# Mutating a nanobody against shikimate kinase

The target is shikimate kinase from Eubacteriales: MAVDKHLFLIGMQGCGKSSLGKRTAKETGVPFADTDAMVAQSAGGTVNEFFEKYGEETFRRAETNALAALTYARPMIISTGGGTVLNPVNRHIMRSWGTIVLIDRPLEDILSDIKLDRRPTLRDGGLAEVERVYHERLPIYRDLADITLRNDQGYHMAVYILTRLVRERL

The starting nanobody is: QVQLQESGGGLVQAGGSLRLSCAASGTIFSTIDVGWYRQAPGKEREFVATILRNGILDYADSVKGRFTISRDNAKNTVYLQMNSLKPEDTAVYYCAVLRLGPIAYPYWGQGTQVTVSS

The two are predicted to dock like this:
């Protein structure tokens, strides 16, 4: 399948970016990358391990470097970390090299199944921190996104929608 | 808000034909892509066919060569011509719009029952 440009997935931790992106890549034959996974592999394979070893500032630079490196690859589906949008450099890269899709999952659904121990920036604050971050970041996500996928109709429906978006835009 | 109304379902013998219609309102028809989906009892809803606003078509493998999707922009209507029907085509058929402008979200019709007897 020929695609024209990257598809960047943005949204809160627990919104389904990585799982939806991986499945959609399989359905369409388009490559998939996850910038958090790319960064984490350099420190033993987890984001927590990277943060413990190098700290947040180093993680954010590595995040930008991973994102920038992918722009030279074949067009693909790219899952980004929840905080990727906070850096204006990252926003510029994404706007310049692809279509930005917000995976917009309702807060109550995120709170019901989020795995806080896997995300250092959310780990210490618990569910209250997730709620605070959700409300802080949602306007940023919505302002940045070219397309908002409302993810409240189940996993299979979200995959169908994202698959159609890929076939129309990539 | 977009509204979709399916019609044309019914009971038909295997080998027969039906034509489904999906009338769209509450949106600019030339700006939407419309698809047909179906759901048999106890199964997940599955893709059947789609027609994009620019006329590009896609079909599920199980219906290729038997089903034809088309659109009439003057009537704001999408059709699904179903030929050589088989008992396994028995399902509720839904039309859907999966994206309105920047919002990707499924807007479903109420569905129309198709029953194919052996």
């Amino acid at each position: 399948m020929a695609v024209d440009k990257h598809l960047f997935l943005i949204g809160m931790q627990g919104c389904g970016k990585s799982s939806l992106g991986k499945r959609t890549a399989k359905e369409t034959g388009v490559p998939f990358a996850d910038t958090d996974a790319m960064v984490a592999q350099s420190a033993g394979g987890t984001v927590n391990e990277f943060f413990e070893k190098y700290g947040e500032e180093t993680f954010r630079r590595a995040e930008t470097n991973a994102l920038a490196a992918l722009t030279y690859a074949r067009p693909m589906i790219i899952s980004t970390g929840g905080g990727t949008v906070l850096n204006p450099v990252n926003r510029h890269i994404m706007r310049s090299w692809g279509t930005i899709v917000l995976i917009d999952r309702p807060l109550e659904d995120i709170l019901s199944d989020i795995k806080l121990d896997r995300r250092p920036t959310l780990r210490d604050g618990g569910l209250a921190e997730v709620e605070r971050v959700y409300h802080e970041r949602l306007p940023i996500y919505r302002d940045l996104a070219d397309i908002t996928l409302r993810n409240d109709q189940g996993y299979h429906m979200a995959v169908y929608i994202l698959t159609r978006l890929v076939r129309e835009r990539l | 808000q977009v509204q979709l109304q399916e019609s044309g379902g019914g009971l038909v013998q295997a080998g027969g034909s039906l034509r489904l219609s999906c009338a769209a309102s509450g949106t600019i028809f030339s700006t939407i892509d419309v698809g047909w989906y179906r759901q048999a009892p106890g199964k997940e809803r599955e893709f059947v066919a789609t027609i994009l606003r620019n006329g590009i078509l896609d079909y599920a493998d199980s219906v290729k060569g038997r089903f034809t999707i088309s659109r009439d922009n003057a009537k704001n209507t999408v059709y699904l011509q179903m030929n050589s029907l088989k008992p396994e085509d028995t399902a509720v058929y839904y039309c859907a719009v999966l994206r309105l402008g920047p919002i990707a979200y499924p807007y479903w019709g109420q569905g129309t029952q198709v029953t194919v007897s052996s």

The site spans target Arg142 to Glu168. It includes a strand from Ile147 to Arg150, loop residues Asp152 and Gln153, and a helical face bearing Met157, Tyr160, Ile161 and Arg164. Nanobody numbering is sequential rather than Kabat or IMGT, and all mutations are in the nanobody.

Every structure and binding effect described here is computed, not measured.

## Trial 1: L98V, I103L, Y105R

In the nanobody's CDR3, Leu98 contacts target Ile161, Ile103 contacts Arg150, and Tyr105 meets Arg150 and hydrogen-bonds to Gln153. What do L98V, I103L and Y105R do?

Predicted binding is improved, and all three mutations are kept. The pose shifts: Val98 meets target Met157, Tyr160 and Ile161, Leu103 meets Thr148, and Arg105 only grazes Ile161. Nanobody Asp33 leaves the like-charged target Glu168, gaining a hydrogen bond to Tyr160 and a salt bridge with Arg164. This repositioning may explain the gain, though no single mutation can be credited.

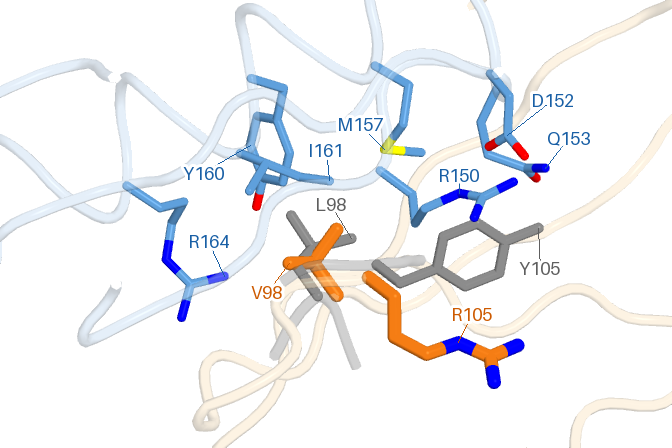
L98V and Y105R near target Gln153, Met157, Tyr160 and Ile161, with old side chains gray, new ones orange and target residues blue. In every panel, a dashed line is a polar contact in that particular model; the description keeps to bonds found in a majority of the models.

## Trial 2: V98I, L103Q

Nanobody Val98 rests against target Met157, Tyr160 and Ile161, and Leu103 against Thr148. How does the design fare with V98I and L103Q?

It comes out behind in the prediction. Ile98 keeps the same partners, while Gln103 hardly reaches Thr148. The polar glutamine probably gives up useful packing, although the bulkier isoleucine could also contribute.

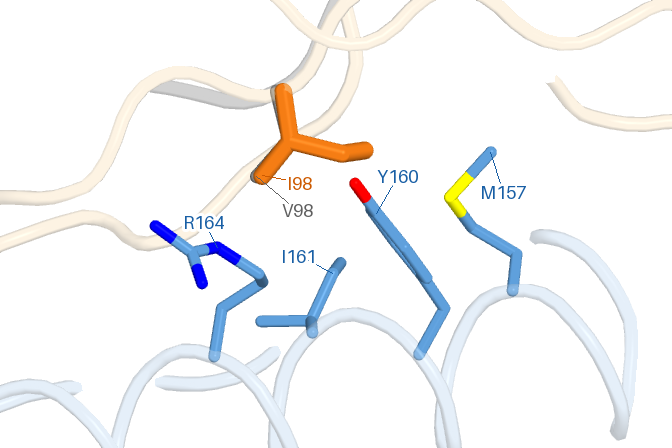
V98I beside target Met157, Tyr160 and Ile161.

## Trial 3: P102Q, A104E

Nanobody Pro102 and Ala104 both form backbone hydrogen bonds with the backbone of target Thr148. What follows from P102Q and A104E?

Predicted binding is greatly reduced, and no reliable pose emerges. One possibility is that a long, charged glutamate fits poorly between the target's strand and its nonpolar Ile161.

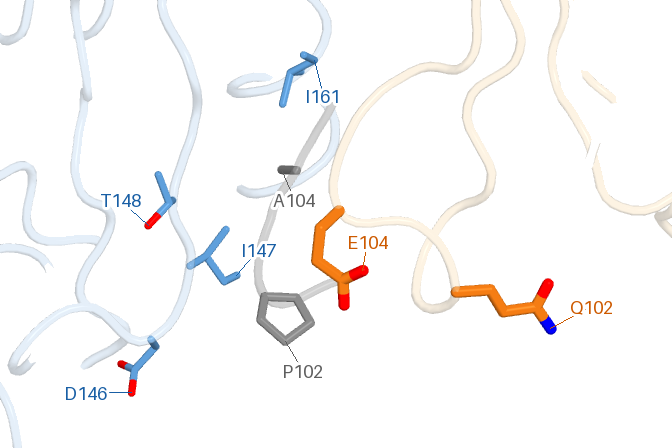
P102Q and A104E laid onto the earlier pose, near target Thr148 and Ile161.

## Trial 4: D33A, L52M, R105K

Asp33 in CDR1 bonds with target Tyr160 and Arg164. Leu52 in CDR2 brushes Tyr160, and Arg105 brushes Ile161. What is the effect of D33A, L52M and R105K?

The predicted effect is strongly negative, with the nanobody's placement uncertain. Alanine can form neither aspartate's hydrogen bond nor its salt bridge, making D33A the likeliest cause.

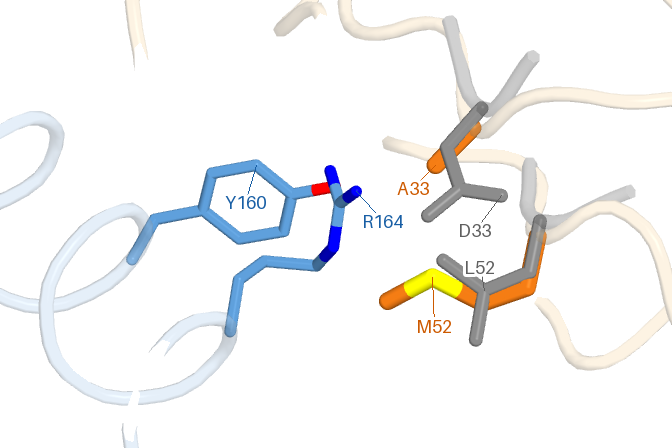
D33A and L52M laid onto the earlier pose, near target Tyr160 and Arg164.

## Trial 5: G101F, R105Y

In CDR3, Gly101 makes faint contact with target Ile147, as Arg105 does with Ile161. Where do G101F and R105Y leave the design?

It falls behind in the prediction. Phe101 lies against Ile147 and Tyr105 against Arg150 and Gln153, while framework Phe47 loses target His156. The contacts do not clearly explain the drop; the loop may need glycine's flexibility.

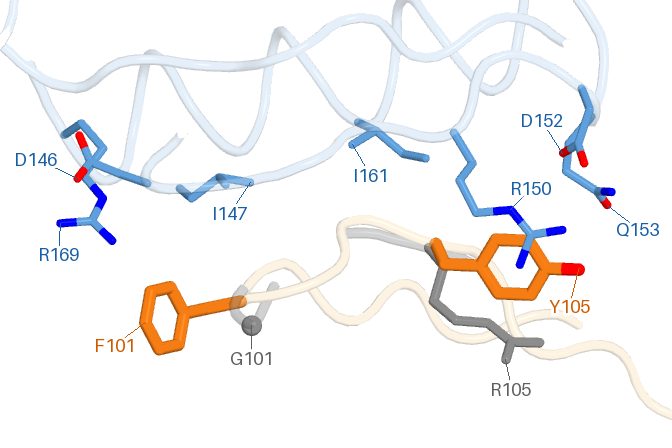
G101F and R105Y near target Ile147, Arg150 and Gln153.

## Trial 6: P102S, R105K

Nanobody Pro102 pairs with the backbone of target Thr148, and Arg105 skims Ile161. What happens with P102S and R105K?

Predicted binding is sharply reduced, leaving no dependable pose. Serine can offer the same backbone bond and lysine keeps the positive charge, so the earlier contacts give no clear explanation.

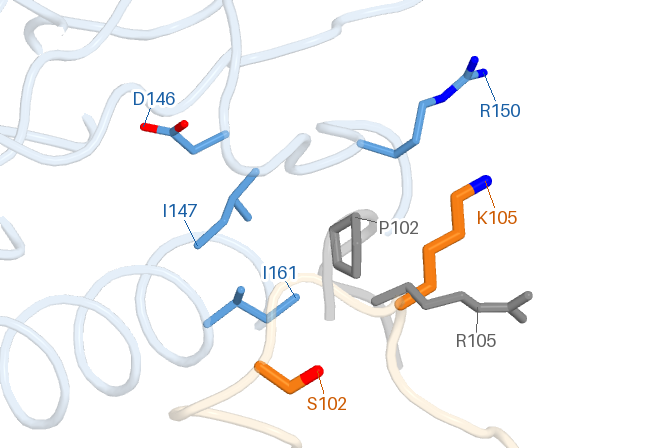
P102S and R105K laid onto the earlier pose, near target Ile147, Arg150 and Ile161.

## Trial 7: G101A, P102T

Nanobody Gly101 just reaches target Ile147, next to Pro102's backbone bond with Thr148. How does the loop respond to G101A and P102T?

This variant comes out far behind in the prediction and has no trustworthy pose. Changing adjacent glycine and proline residues may reshape the stretch that meets the target's strand.

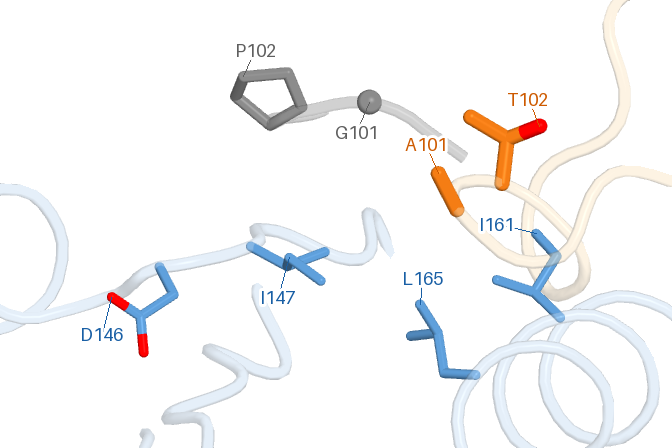
G101A and P102T laid onto the earlier pose, near target Asp146 and Ile147.

## Trial 8: D33S, R53D, L100Q

Nanobody Asp33 bonds with target Tyr160 and Arg164, and Arg53 in CDR2 sits near the like-charged Arg164. Leu100 in CDR3 contacts Arg164, Leu165 and Glu168. What do D33S, R53D and L100Q bring?

The predicted effect is strongly negative, and the pose is unresolved. Any relief of repulsion at position 53 is presumably outweighed by losing Asp33's salt bridge, Leu100's nonpolar packing, or both.

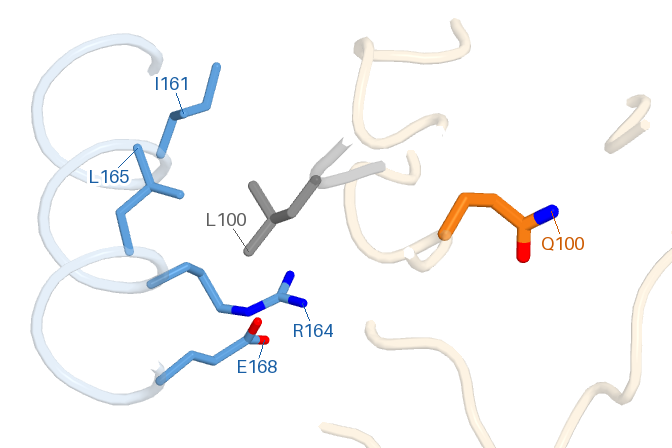
L100Q laid onto the earlier pose, near target Arg164, Leu165 and Glu168.

## Trial 9: R105Y, P106W

The best design so far still dates from trial 1. Its Arg105 grazes target Ile161, and Pro106 in CDR3 contacts Gln153 and Met157. How do R105Y and P106W compare?

The pair comes out ahead in the prediction and is carried forward. Tyr105 lies along target Arg150, Asp152 and Gln153, hydrogen-bonding to Asp152. Trp106 covers Gln153, Met157, Tyr160 and Ile161, with hydrogen bonds from its backbone to Gln153 and from its ring to Met157's backbone. Aromatic rings with polar groups seem suited to this mixed surface, even though nanobody Asp33 loses its bond to Tyr160. Since R105Y also appears in trial 5, its partner mutation evidently matters.

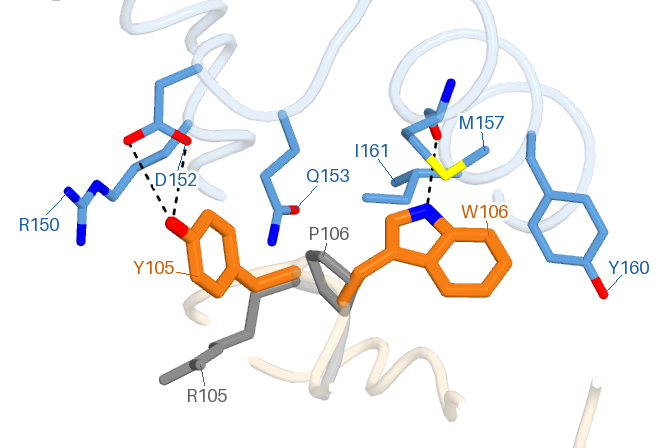
R105Y and P106W among target Arg150, Asp152, Gln153, Met157 and Tyr160.

## Trial 10: G101A, Y105G

Nanobody Gly101 lightly touches target Ile147, while Tyr105 contacts Arg150 and Gln153 and bonds to Asp152. What results from G101A and Y105G?

Predicted binding is reduced. Ala101 meets Ile147 and nanobody Ala104 gains a backbone bond with Arg150, but Gly105 makes only faint contacts. Nanobody Leu103 also loses Thr148 and Arg150. Removing the tyrosine ring probably costs more than the new contacts return.

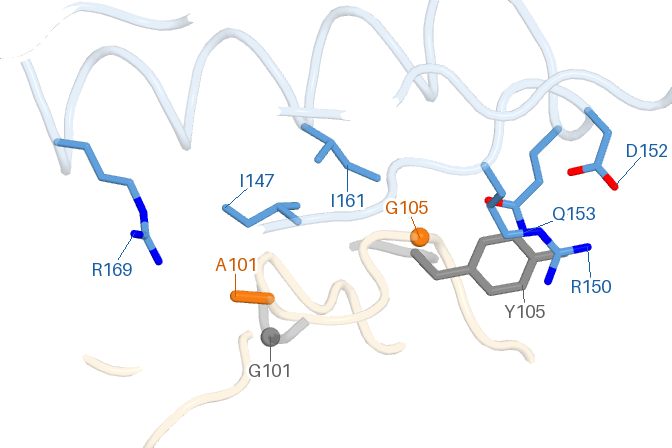
G101A and Y105G near target Ile147, Arg150, Asp152 and Gln153.

## Trial 11: L52S, L103I

Nanobody Leu52 now has no consistent target contact, and Leu103 rests on target Thr148 and Arg150. What changes with L52S and L103I?

The predicted effect is positive, so both mutations stay. Ile103 keeps the same partners, and Ser52 brushes Arg164. Nanobody Asp33 regains its hydrogen bond to Tyr160, which Thr50 now also touches. The smaller serine may let this face settle closer, or isoleucine may suit strand pairing; the two effects are not separated.

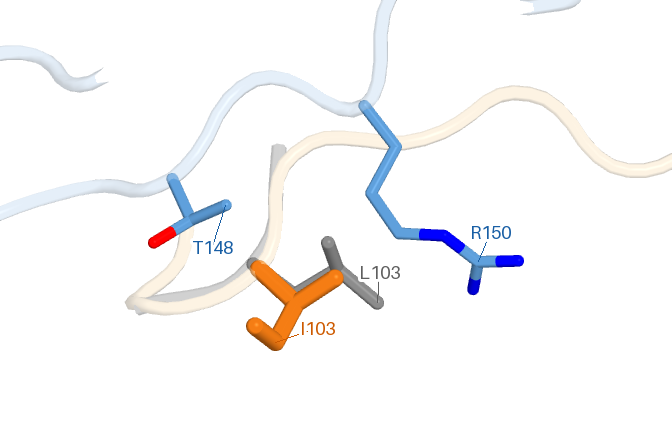
L103I beside target Thr148 and Arg150.

## Trial 12: I32V, P102R

Ile32 in CDR1 has no lasting target contact, and Pro102 bonds to target Thr148 through its backbone. What comes of I32V and P102R?

Predicted binding is improved, making this the best design so far. Val32 still lacks a stable contact, Arg102 keeps the backbone bond, and nanobody Thr50 loses Tyr160. These contacts do not explain the gain, but they show that the modelled pairing can hold without proline.

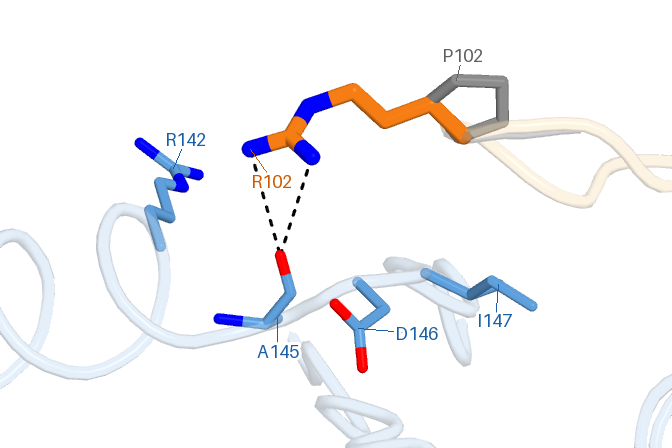
P102R near target Arg142, Ala145, Asp146 and Ile147.

## Trial 13: D33I, W106T

Nanobody Asp33 bonds with target Tyr160 and Arg164, while Trp106 spans Gln153, Met157, Tyr160 and Ile161. How do D33I and W106T fare?

The design drops far behind in the prediction. Ile33 touches Arg164 without a salt bridge. Thr106 retains the backbone bond to Gln153 and contact with Met157, but reaches neither Tyr160 nor Ile161. Nanobody Val98 and Leu100 also lose Ile161. Both mutations probably loosen the hold on the helix.

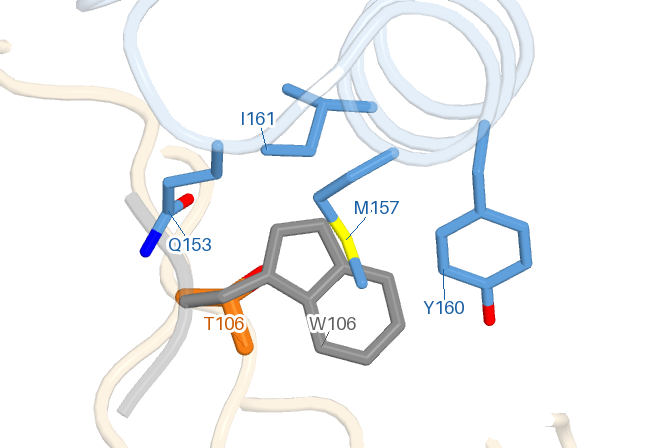
W106T beside target Gln153, Met157, Tyr160 and Ile161.

## Trial 14: D33S, R102P

Nanobody Asp33 engages target Tyr160 and Arg164, and Arg102 pairs with Thr148's backbone. What is the result of D33S and R102P?

Predicted binding is much reduced. Pro102 preserves the backbone bond, whereas Ser33 loses Tyr160 and offers Arg164 only a hydrogen bond. Nanobody Leu100 also loses Ile161. Proline serves at 102 in earlier leading designs, so losing aspartate is the likelier main cause.

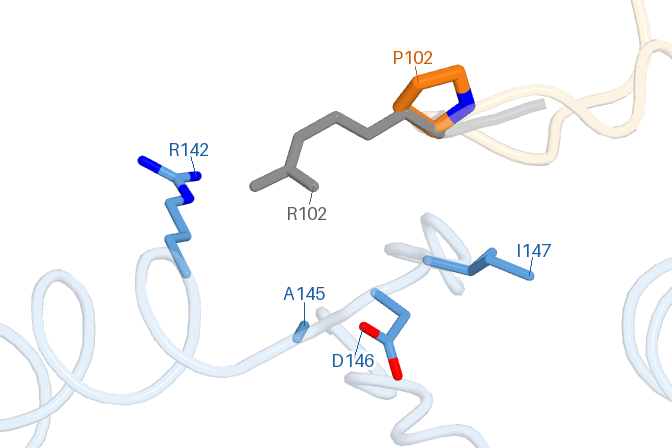
R102P near target Arg142, Ala145, Asp146 and Ile147.

## Trial 15: S52L, R102G, Y105P

Nanobody Ser52 skims target Arg164, Arg102 pairs with Thr148, and Tyr105 contacts Arg150, Asp152 and Gln153. What do S52L, R102G and Y105P do?

The predicted effect is strongly negative, with no credible pose. Proline removes tyrosine's ring and hydroxyl, and together with glycine at 102 it may distort the loop along the strand.

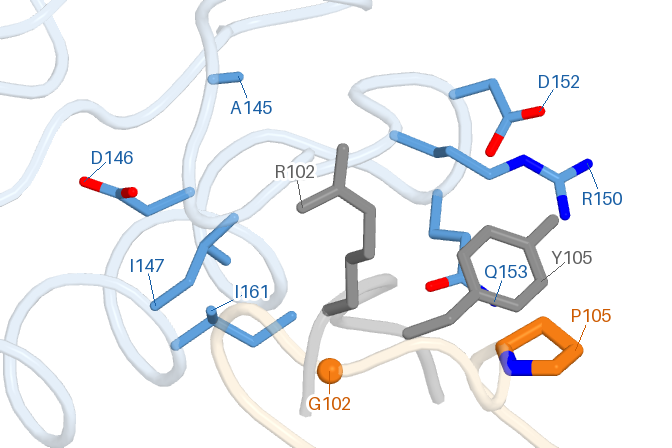
R102G and Y105P laid onto the earlier pose, near target Ile147, Arg150, Asp152 and Gln153.

## The final design

The best design overall comes from trial 12: QVQLQESGGGLVQAGGSLRLSCAASGTIFSTVDVGWYRQAPGKEREFVATISRNGILDYADSVKGRFTISRDNAKNTVYLQMNSLKPEDTAVYYCAVVRLGRIAYWYWGQGTQVTVSS

It differs from the start by I32V, L52S, L98V, P102R and P106W; positions 103 and 105 have returned to their original residues. It comes out far ahead of the start in the prediction, with a confidently modelled interface.

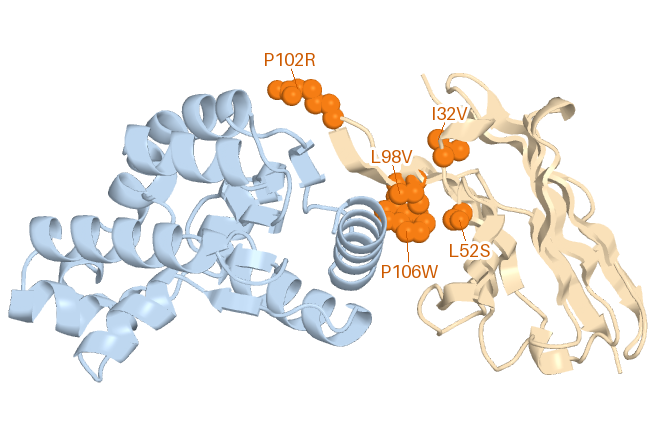
The whole final complex, with the target pale blue, the nanobody pale orange and side chains that differ from the start as orange spheres.

## What this target wants from a binder

On the target's helix, the predictions favor nonpolar coverage of Met157, Tyr160 and Ile161. The nanobody supplies this with a large tryptophan at 106, a compact valine at 98 and leucine at 100, helped by framework Tyr37 and Trp108. They also favor aspartate at 33 to engage target Tyr160 and Arg164, with a small serine at 52.

Along the target's strand, the predictions favor backbone bonds to Thr148 from nanobody positions 102 and 104, with arginine or proline at 102 and a small alanine at 104. Position 103 suits a branched nonpolar residue, and tyrosine at 105 reaches target Arg150, Asp152 and Gln153.

The predictions argue against replacing nanobody Asp33 or Gly101, shrinking Trp106, putting glycine or proline at 105, or introducing glutamine or glutamate at 100, 103 or 104. Because every trial combines mutations, these single-position preferences remain inferences.